# Mutating a minibinder against a type I restriction modification specificity protein

The target is a bacterial type I restriction modification DNA specificity domain-containing protein.

Target sequence: MGKYSNQVKTNEAWLPMIPSQWELKKIKWSFKERSEKGYPDEPLLVASQNMGVVPKNVYGKRTVEALKDLDKLKLVKVGDYVVSLRSFQGGIEYAYYQGIISPAYTIMRPNPDFCSAYYKFLFKSAPFIKLLTTCVTGIREGQNIDYGKLKNHYIPVPPRAEQNQIVRFLDWKVSEIGCVKSFV

Starting binder sequence: MTKEEERDLGTLLVSILNAISPPDEDEEDKLTFDDVISVLSNDKNLRRVMKYMREHGIDVRDFIKELKKEQ

Structure prediction before any mutation:
């Protein structure tokens, strides 16, 4: 009787089964797109695969064509997630800094009720990156992630206590592996 | 942390989620969150699971059960 847990099949090839007590939420329920412009005095950010979303001066490389029309760049707040052209290779990047970034990127603000640090690990996982590759569009040489398609995919939402335990474990292991998250 | 290391840690998260999903098996054979973390807290086991995960995918439940029995 208690042998069988309640399981739910998902329509997501990257995570076919979850416990019934976990919720499946569309990405658009957990995140809203941020498209706020008119902040030319904010620091210019870049989305890098190696360091995430960082100020340009921390990254150390010239960015292409981002120095004009700063008022037309998109605001990124700490805790946002940035979807870039490189996300299908390195995942979605967590924003550790506030600033402005290319309007070509999609910025996902976390819903305050559903924000969890576990997403920054989930969005870097190989299975999730495979999902991102199914959302790529490209009519020319420039590939983009179609956020309209991505936002309708489901992600697992474990009970908050399990999320917290997983995050604590992973943060501990990141500290031991020598993570490059610190930027001075 | 390298790009590969970040991907491995993210994939480990998905593997942990997969491993603690309620199984179609007896409760005696079920892995709990504590079971999985206990196994992975040993660095040798963690490296073995991450290697297995890279080679065979996120379905690491049976491999973790084997490692648990070795403890």
């Amino acid at each position: 009787m208690g042998k069988y847990s309640n399981q739910v099949k998902t329509n997501e090839a990257w995570l076919p089964m979850i416990p019934s007590q976990w919720e499946l939420k569309k990405i658009k329920w957990s995140f809203k797109e941020r498209s706020e412009k008119g902040y030319p005095d904010e620091p210019l950010l870049v989305a890098s695969q190696n360091m995430g979303v960082v100020p340009k001066n921390v990254y150390g490389k010239r960015t292409v064509e981002a120095l004009k029309d700063l008022d037309k760049l998109k605001l990124v707040k700490v805790g946002d997630y940035v979807v870039s052209l490189r996300s299908f290779q390195g995942g979605i990047e967590y924003a550790y800094y506030q600033g402005i970034i290319s309007p070509a990127y999609t910025i996902m603000r976390p819903n305050p009720d559903f924000c969890s640090a576990y997403y920054k690990f989930l969005f870097k996982s190989a299975p999730f990156i495979k999902l991102l590759t199914t959302c790529v569009t490209g009519i020319r040489e420039g590939q983009n992630i179609d956020y309209g398609k991505l936002k309708n995919h489901y992600i697992p939402v474990p009970p908050r206590a399990e999320q917290n335990q997983i995050v604590r474990f992973l943060d501990w292991k990141v500290s031991e592996i020598g993570c490059v998250k610190s930027f001075v | 942390m390298t790009k590969e290391e970040e991907r491995d840690l993210g994939t480990l998260l998905v593997s942990i989620l997969n491993a603690i999903s309620p199984p179609d098996e007896d409760e005696e054979d079920k892995l709990t969150f504590d079971d999985v973390i206990s196994v992975l807290s040993n660095d040798k086991n963690l490296r073995r699971v991450m290697k297995y995960m890279r080679e065979h995918g996120i379905d690491v439940r049976d491999f973790i059960k084997e490692l648990k029995k070795e403890q």

All structures and binding outcomes here are computed predictions, not experimental measurements.

## Step 1: Leu17 to Tyr and Ser21 to Phe

With Leu17 to Tyr and Ser21 to Phe, the binder's predicted hold on the target loosens sharply. In the starting design, which remains the reference, Leu17 of helix 1 rests against the target's Trp22, and Ser21 grazes target Met17, Ile18, Pro19 and Trp22. The variant cannot be placed reliably. Two aromatic rings may overcrowd this patch, although their effects cannot be separated.

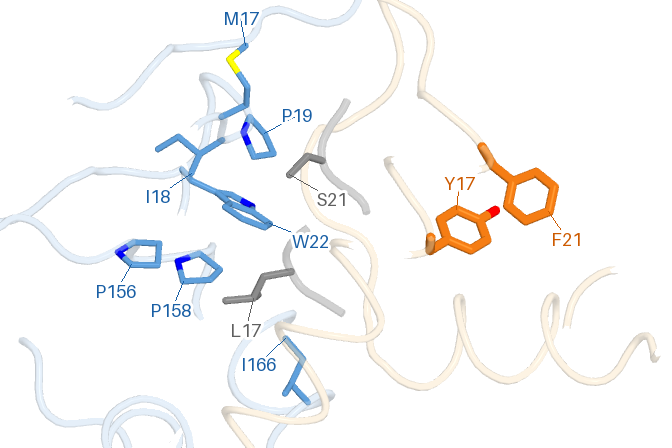
Leu17 to Tyr and Ser21 to Phe, overlaid on the reference pose near target Pro19 and Trp22, with old side chains gray, new ones orange and target residues blue. Throughout, dashed lines are the polar contacts of just the one model drawn; only those that persist from model to model count as bonds in the text.

## Step 2: Ser21 to Leu

The Ser21 to Leu variant has a greatly reduced predicted affinity. Serine lightly touches the target around Pro19 and Trp22, whereas leucine leaves the binder without a dependable position. A greasy side chain suits such neighbours chemically, so size is the likelier problem. The reference stands.

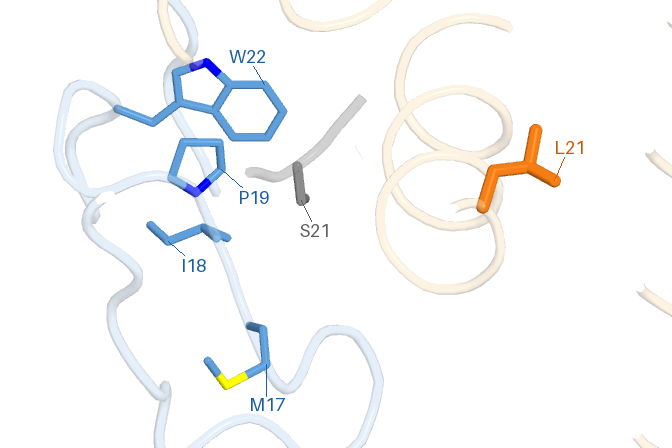
Ser21 to Leu, overlaid on the reference pose beside target Met17, Ile18, Pro19 and Trp22.

## Step 3: Val14 to Thr and Glu27 to Lys

If Val14 becomes Thr and Glu27 becomes Lys, predicted binding drops steeply. Val14 in helix 1 contacts the target's Trp14 and Pro127, while Glu27 lies in a loop with no lasting partner. No convincing complex emerges, and neither mutation is kept. Threonine puts a hydroxyl against nonpolar rings, a plausible cost, but the charge reversal may also contribute.

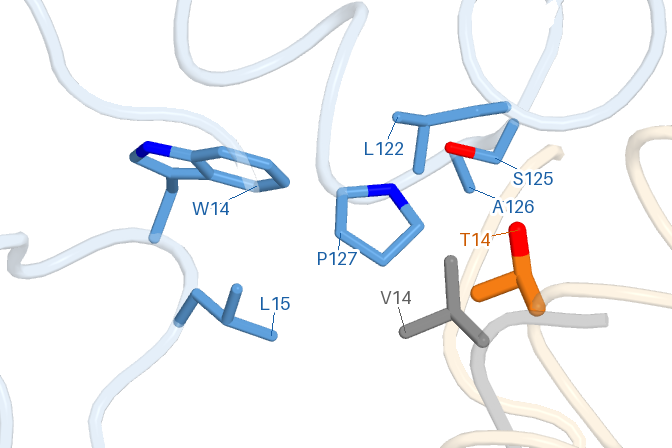
Val14 to Thr near target Trp14 and Pro127.

## Step 4: Leu13 to Asp and Asp43 to Tyr

With Leu13 to Asp and Asp43 to Tyr, the modelled hold weakens greatly. Leu13 of helix 1 sits among the target's Tyr118, Phe121, Leu122, Ile166 and Leu170. Asp43 of helix 3 forms a salt bridge with target Lys173, though it is also near the like-charged Glu176. The variant's placement is uncertain, and it is discarded. Burying a carboxylate in a hydrophobic site is probably costly, and losing the salt bridge could add to that.

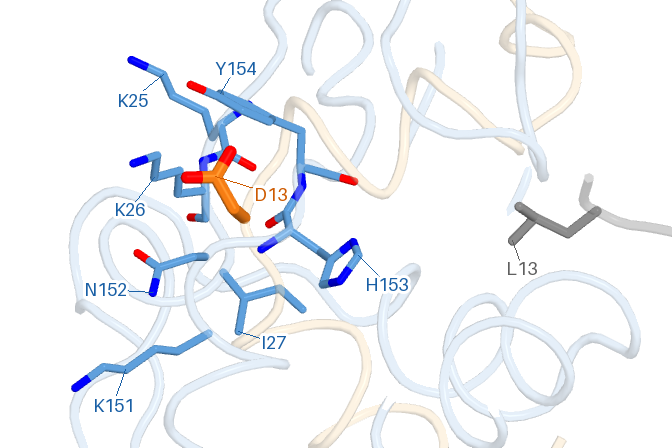
Leu13 to Asp, overlaid on the reference pose, with target Lys25 to Ile27 and Lys151 to Tyr154 drawn.

## Step 5: Glu6 to Gln and Gly10 to Phe

Combining Glu6 to Gln with Gly10 to Phe is predicted to lower affinity severely. Both lie in helix 1, where Glu6 makes a salt bridge with the target's Lys124 and Gly10 skims target Phe121, Lys124 and Ser125. Glutamine removes the charge, and phenylalanine adds a ring where there was no side chain. Either could explain the lack of a well-defined complex. The reference is unchanged.

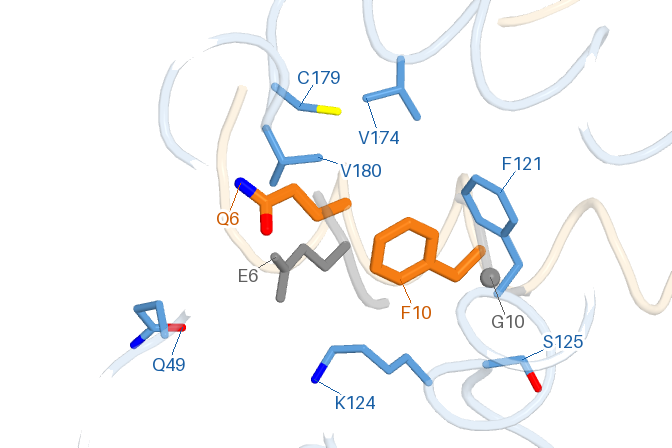
Glu6 to Gln and Gly10 to Phe, with target Phe121, Lys124 and Ser125.

## Step 6: Phe33 to Leu and Met50 to Ile

When Phe33 becomes Leu and Met50 becomes Ile, predicted binding rises substantially. In helix 2, Phe33 lies against the target's Gln165 and Ile166; leucine keeps these contacts and adds Glu162. Target Gln165 also gains a hydrogen bond from the binder's Asp34 and packing from its Ile37. Position 50, in helix 3, has no persistent target contact with either residue.

The smaller leucine may let helix 2 settle more snugly, but isoleucine could act through the binder's own fold, so the gain belongs to the pair. Both are carried forward in the new reference.

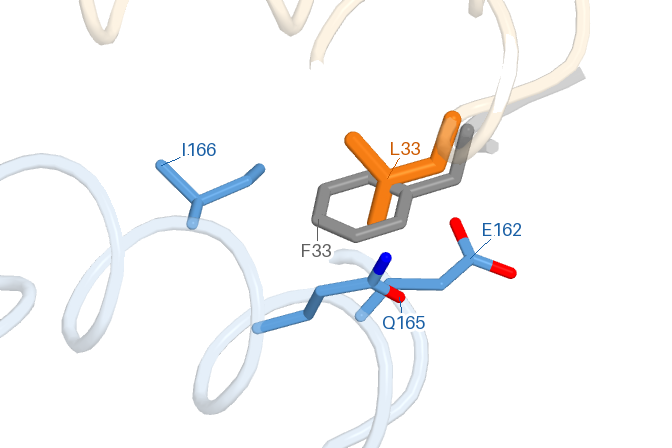
Phe33 to Leu beside target Glu162, Gln165 and Ile166.

## Step 7: Thr11 to Ile

With Thr11 to Ile, the predicted hold becomes much looser. Thr11 in helix 1 hydrogen bonds to the backbone of the target's Ala126 and packs against Ala126 and Pro127. Isoleucine is larger and lacks a hydroxyl, and the variant has no reliable binding position. This suggests that the target's backbone needs a compact polar partner here. Threonine stays.

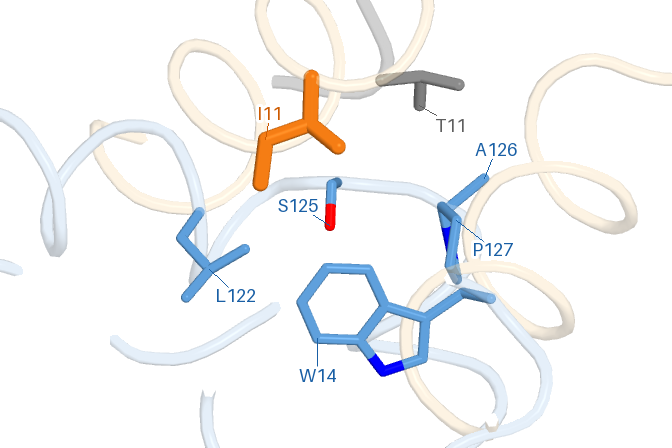
Thr11 to Ile, overlaid on the reference pose near target Ala126 and Pro127.

## Step 8: Gly10 to Phe

On its own, Gly10 to Phe causes a large fall in computed affinity and is not kept. Glycine just brushes the target's Phe121 and Ser125, and with phenylalanine the complex is again poorly defined. Helix 1 probably passes too close to the target to admit a ring. This could account for step 5, leaving the effect of Glu6 to Gln unknown.

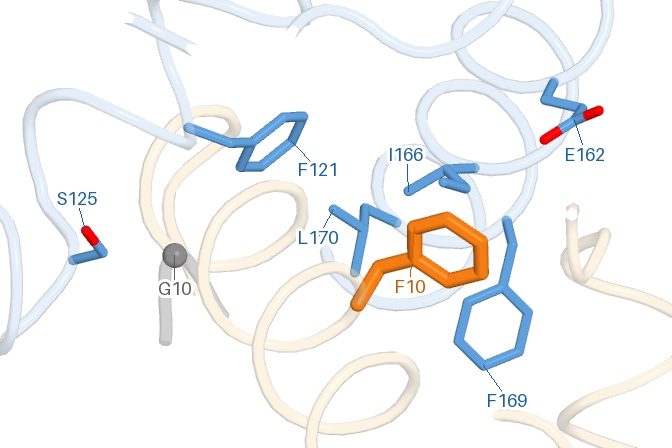
Gly10 to Phe, overlaid on the reference pose, with target Phe121, Ser125 and Leu170.

## Step 9: Arg47 to Ala

If Arg47 is replaced by Ala, predicted binding goes down. Neither residue touches the target consistently from this helix 3 position, although the binder's Ile58 loses its contact with target Trp14. The local contacts do not explain the result. Arginine is retained.

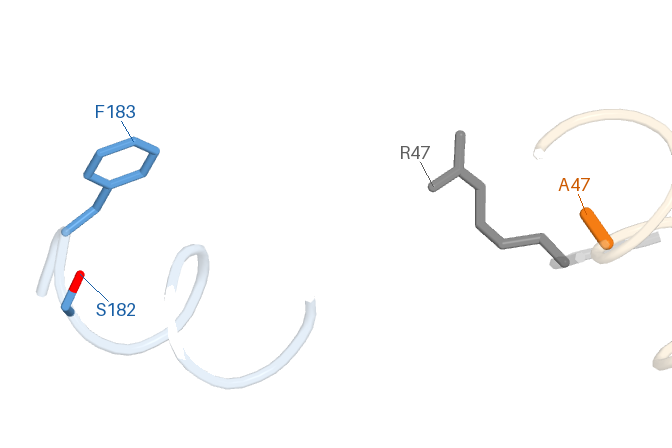
Arg47 to Ala, with target Ser182 and Phe183.

## Step 10: Leu12 to Pro and Lys30 to Arg

With Leu12 to Pro and Lys30 to Arg, the modelled hold slackens drastically. Leu12's packing against the target's Leu170 disappears, as does the faint contact between Lys30, in a loop, and target Tyr4. The binder shifts: Met1 leaves target Val174, while Arg7's packing and Thr11's hydrogen bond at target Ala126 are lost. Proline lacks the amide hydrogen a helix needs and may distort helix 1, though it is not tested alone. The reference stands.

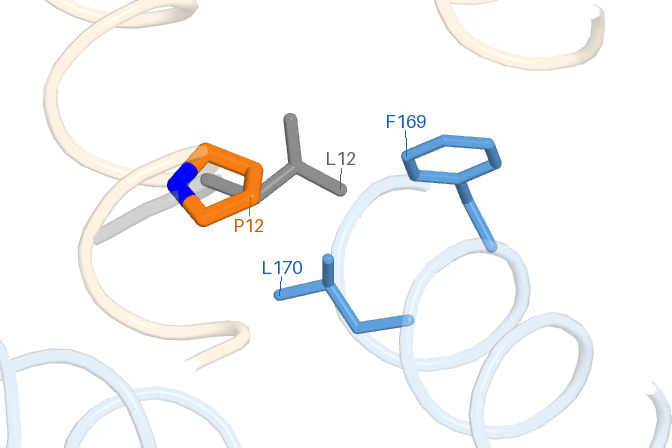
Leu12 to Pro near target Phe169 and Leu170.

## Step 11: Arg7 to Tyr and Leu17 to Phe

The variant with Arg7 to Tyr and Leu17 to Phe has far lower predicted affinity and is dropped. In the reference, Arg7 lies against the target's Ala126, and Leu17 against target Leu15 and Pro158. With both helix 1 residues aromatic, no trustworthy arrangement is found. As in step 1, a ring at position 17 may fit badly, but the accompanying mutation prevents a firm conclusion.

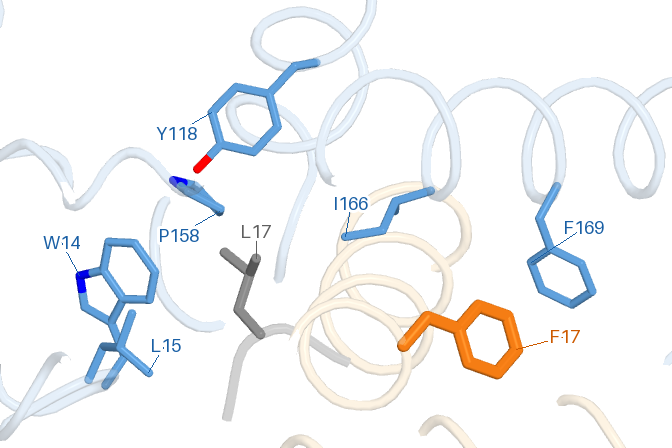
Leu17 to Phe, overlaid on the reference pose, with target Leu15, Tyr118 and Pro158.

## Step 12: Ser21 to Ala

If Ser21 is changed to Ala, predicted binding goes up. Serine only skirts the target's Leu15, Met17, Pro19 and Trp22, whereas alanine packs against Pro19 and Trp22. The binder's Glu6 also gains packing against target Lys124. A methyl group appears to supply nonpolar contact without the bulk of leucine or phenylalanine, and alanine favors a helix. This variant becomes the reference.

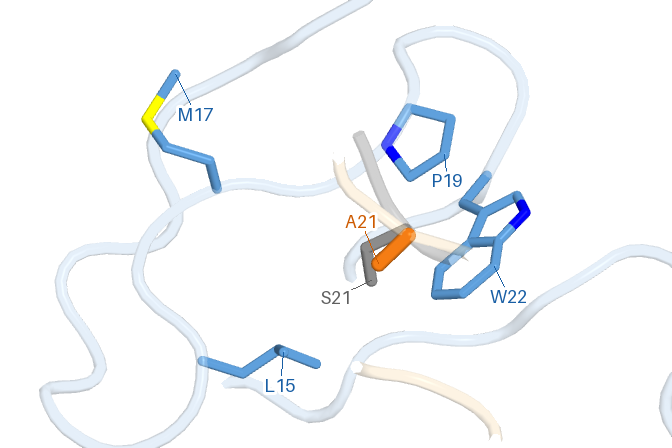
Ser21 to Ala beside target Leu15, Met17, Pro19 and Trp22.

## Step 13: Ile16 to Tyr

With Ile16 to Tyr, the predicted hold loosens greatly. Ile16 in helix 1 nestles against the target's Ile166 and Phe169, while the tyrosine variant cannot be positioned with confidence. The long ring and its hydroxyl probably fit poorly on this hydrophobic surface. Isoleucine stays.

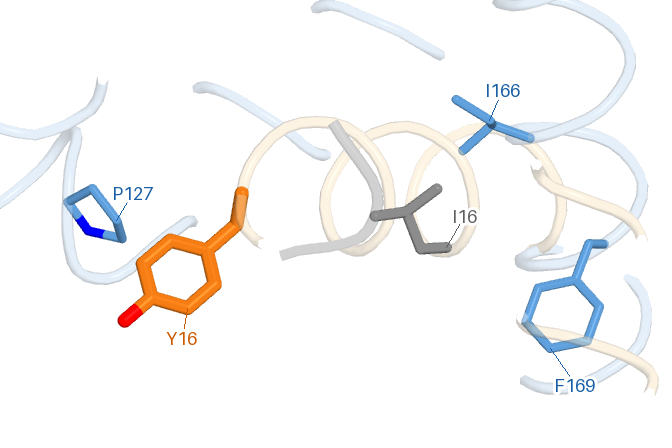
Ile16 to Tyr, overlaid on the reference pose, with target Ile166 and Phe169.

## Step 14: Leu33 to Asn

The Leu33 to Asn variant shows a large loss of computed affinity. Asparagine hydrogen bonds to the target's Glu162, but leucine's packing against target Glu162, Gln165 and Ile166 is gone, and the binder moves. The polar bond apparently cannot replace the nonpolar contact that leucine or phenylalanine provides. Leucine is retained.

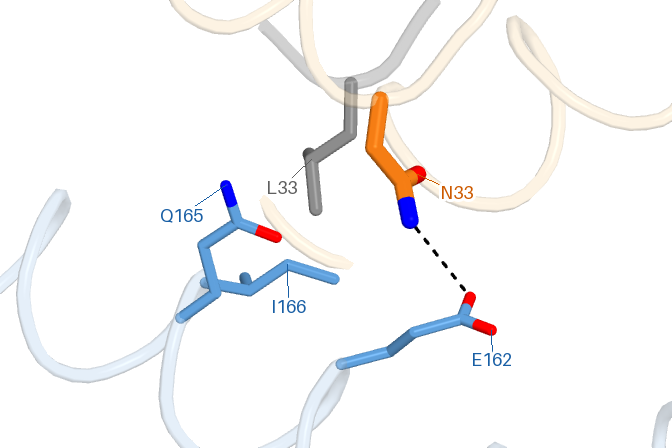
Leu33 to Asn beside target Glu162, Gln165 and Ile166.

## Step 15: Pro22 to Asp

If Pro22 becomes Asp, predicted binding stays about flat. Proline, in the loop after helix 1, has only a glancing contact with the target's Gln7, and the variant makes a backbone hydrogen bond to that residue. Such a peripheral bond may add little because water competes for it. The mutation is not carried forward.

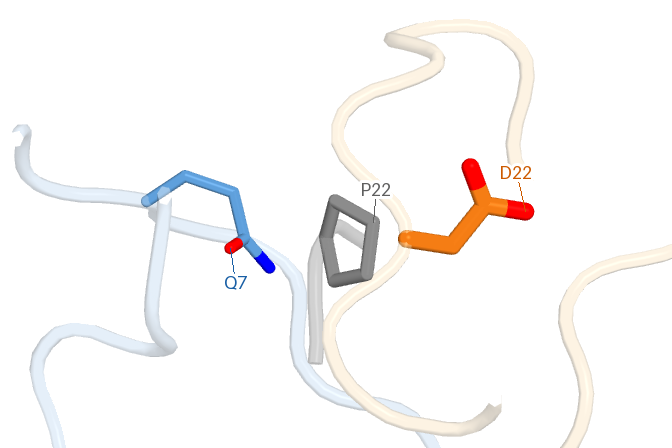
Pro22 to Asp beside target Gln7.

## The final design

The best design is the reference from step 12, carrying Ser21 to Ala, Phe33 to Leu and Met50 to Ile. It is predicted to bind much more strongly than the starting design, with a confidently modelled interface.

Final binder sequence: MTKEEERDLGTLLVSILNAIAPPDEDEEDKLTLDDVISVLSNDKNLRRVIKYMREHGIDVRDFIKELKKEQ

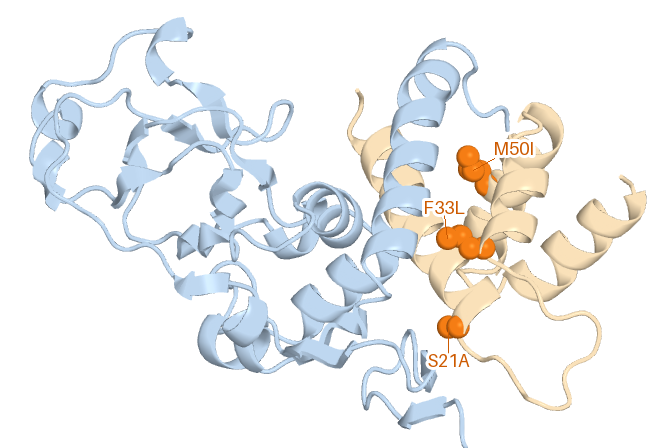
The final complex, with the target pale blue, the binder pale orange and side chains that differ from the start as orange spheres.

## What the target wants from a binder

The predictions favor aliphatic side chains along helix 1. The binder's Leu9, Leu12, Leu13 and Ile16 cover the target's hydrophobic surface around Phe121, Ile166, Phe169 and Leu170, while Val14 meets target Trp14 and Pro127, and Leu17 meets target Trp22, Tyr118 and Pro158. From helix 2, Leu33, Ile37 and Leu40 extend the packing along target Glu162 to Phe169. Close approaches favor small residues: glycine at binder position 10 and alanine at 21.

Among polar contacts, the best supported is the hydrogen bond from the binder's Thr11 to the backbone of target Ala126. The final model also pairs binder Glu6, Asp34 and Asp43 with target Lys124, Gln165 and Lys173, respectively, although none is tested alone. Arg47, which contacts target Val180 in that model, is preferred to alanine.

The predictions argue against bulky residues at binder positions 10 and 21, isoleucine at 11, tyrosine at 16 and asparagine at 33. Paired mutations suggest, less firmly, avoiding proline at 12, a charge at 13, a hydroxyl at 14 and aromatic rings at 17.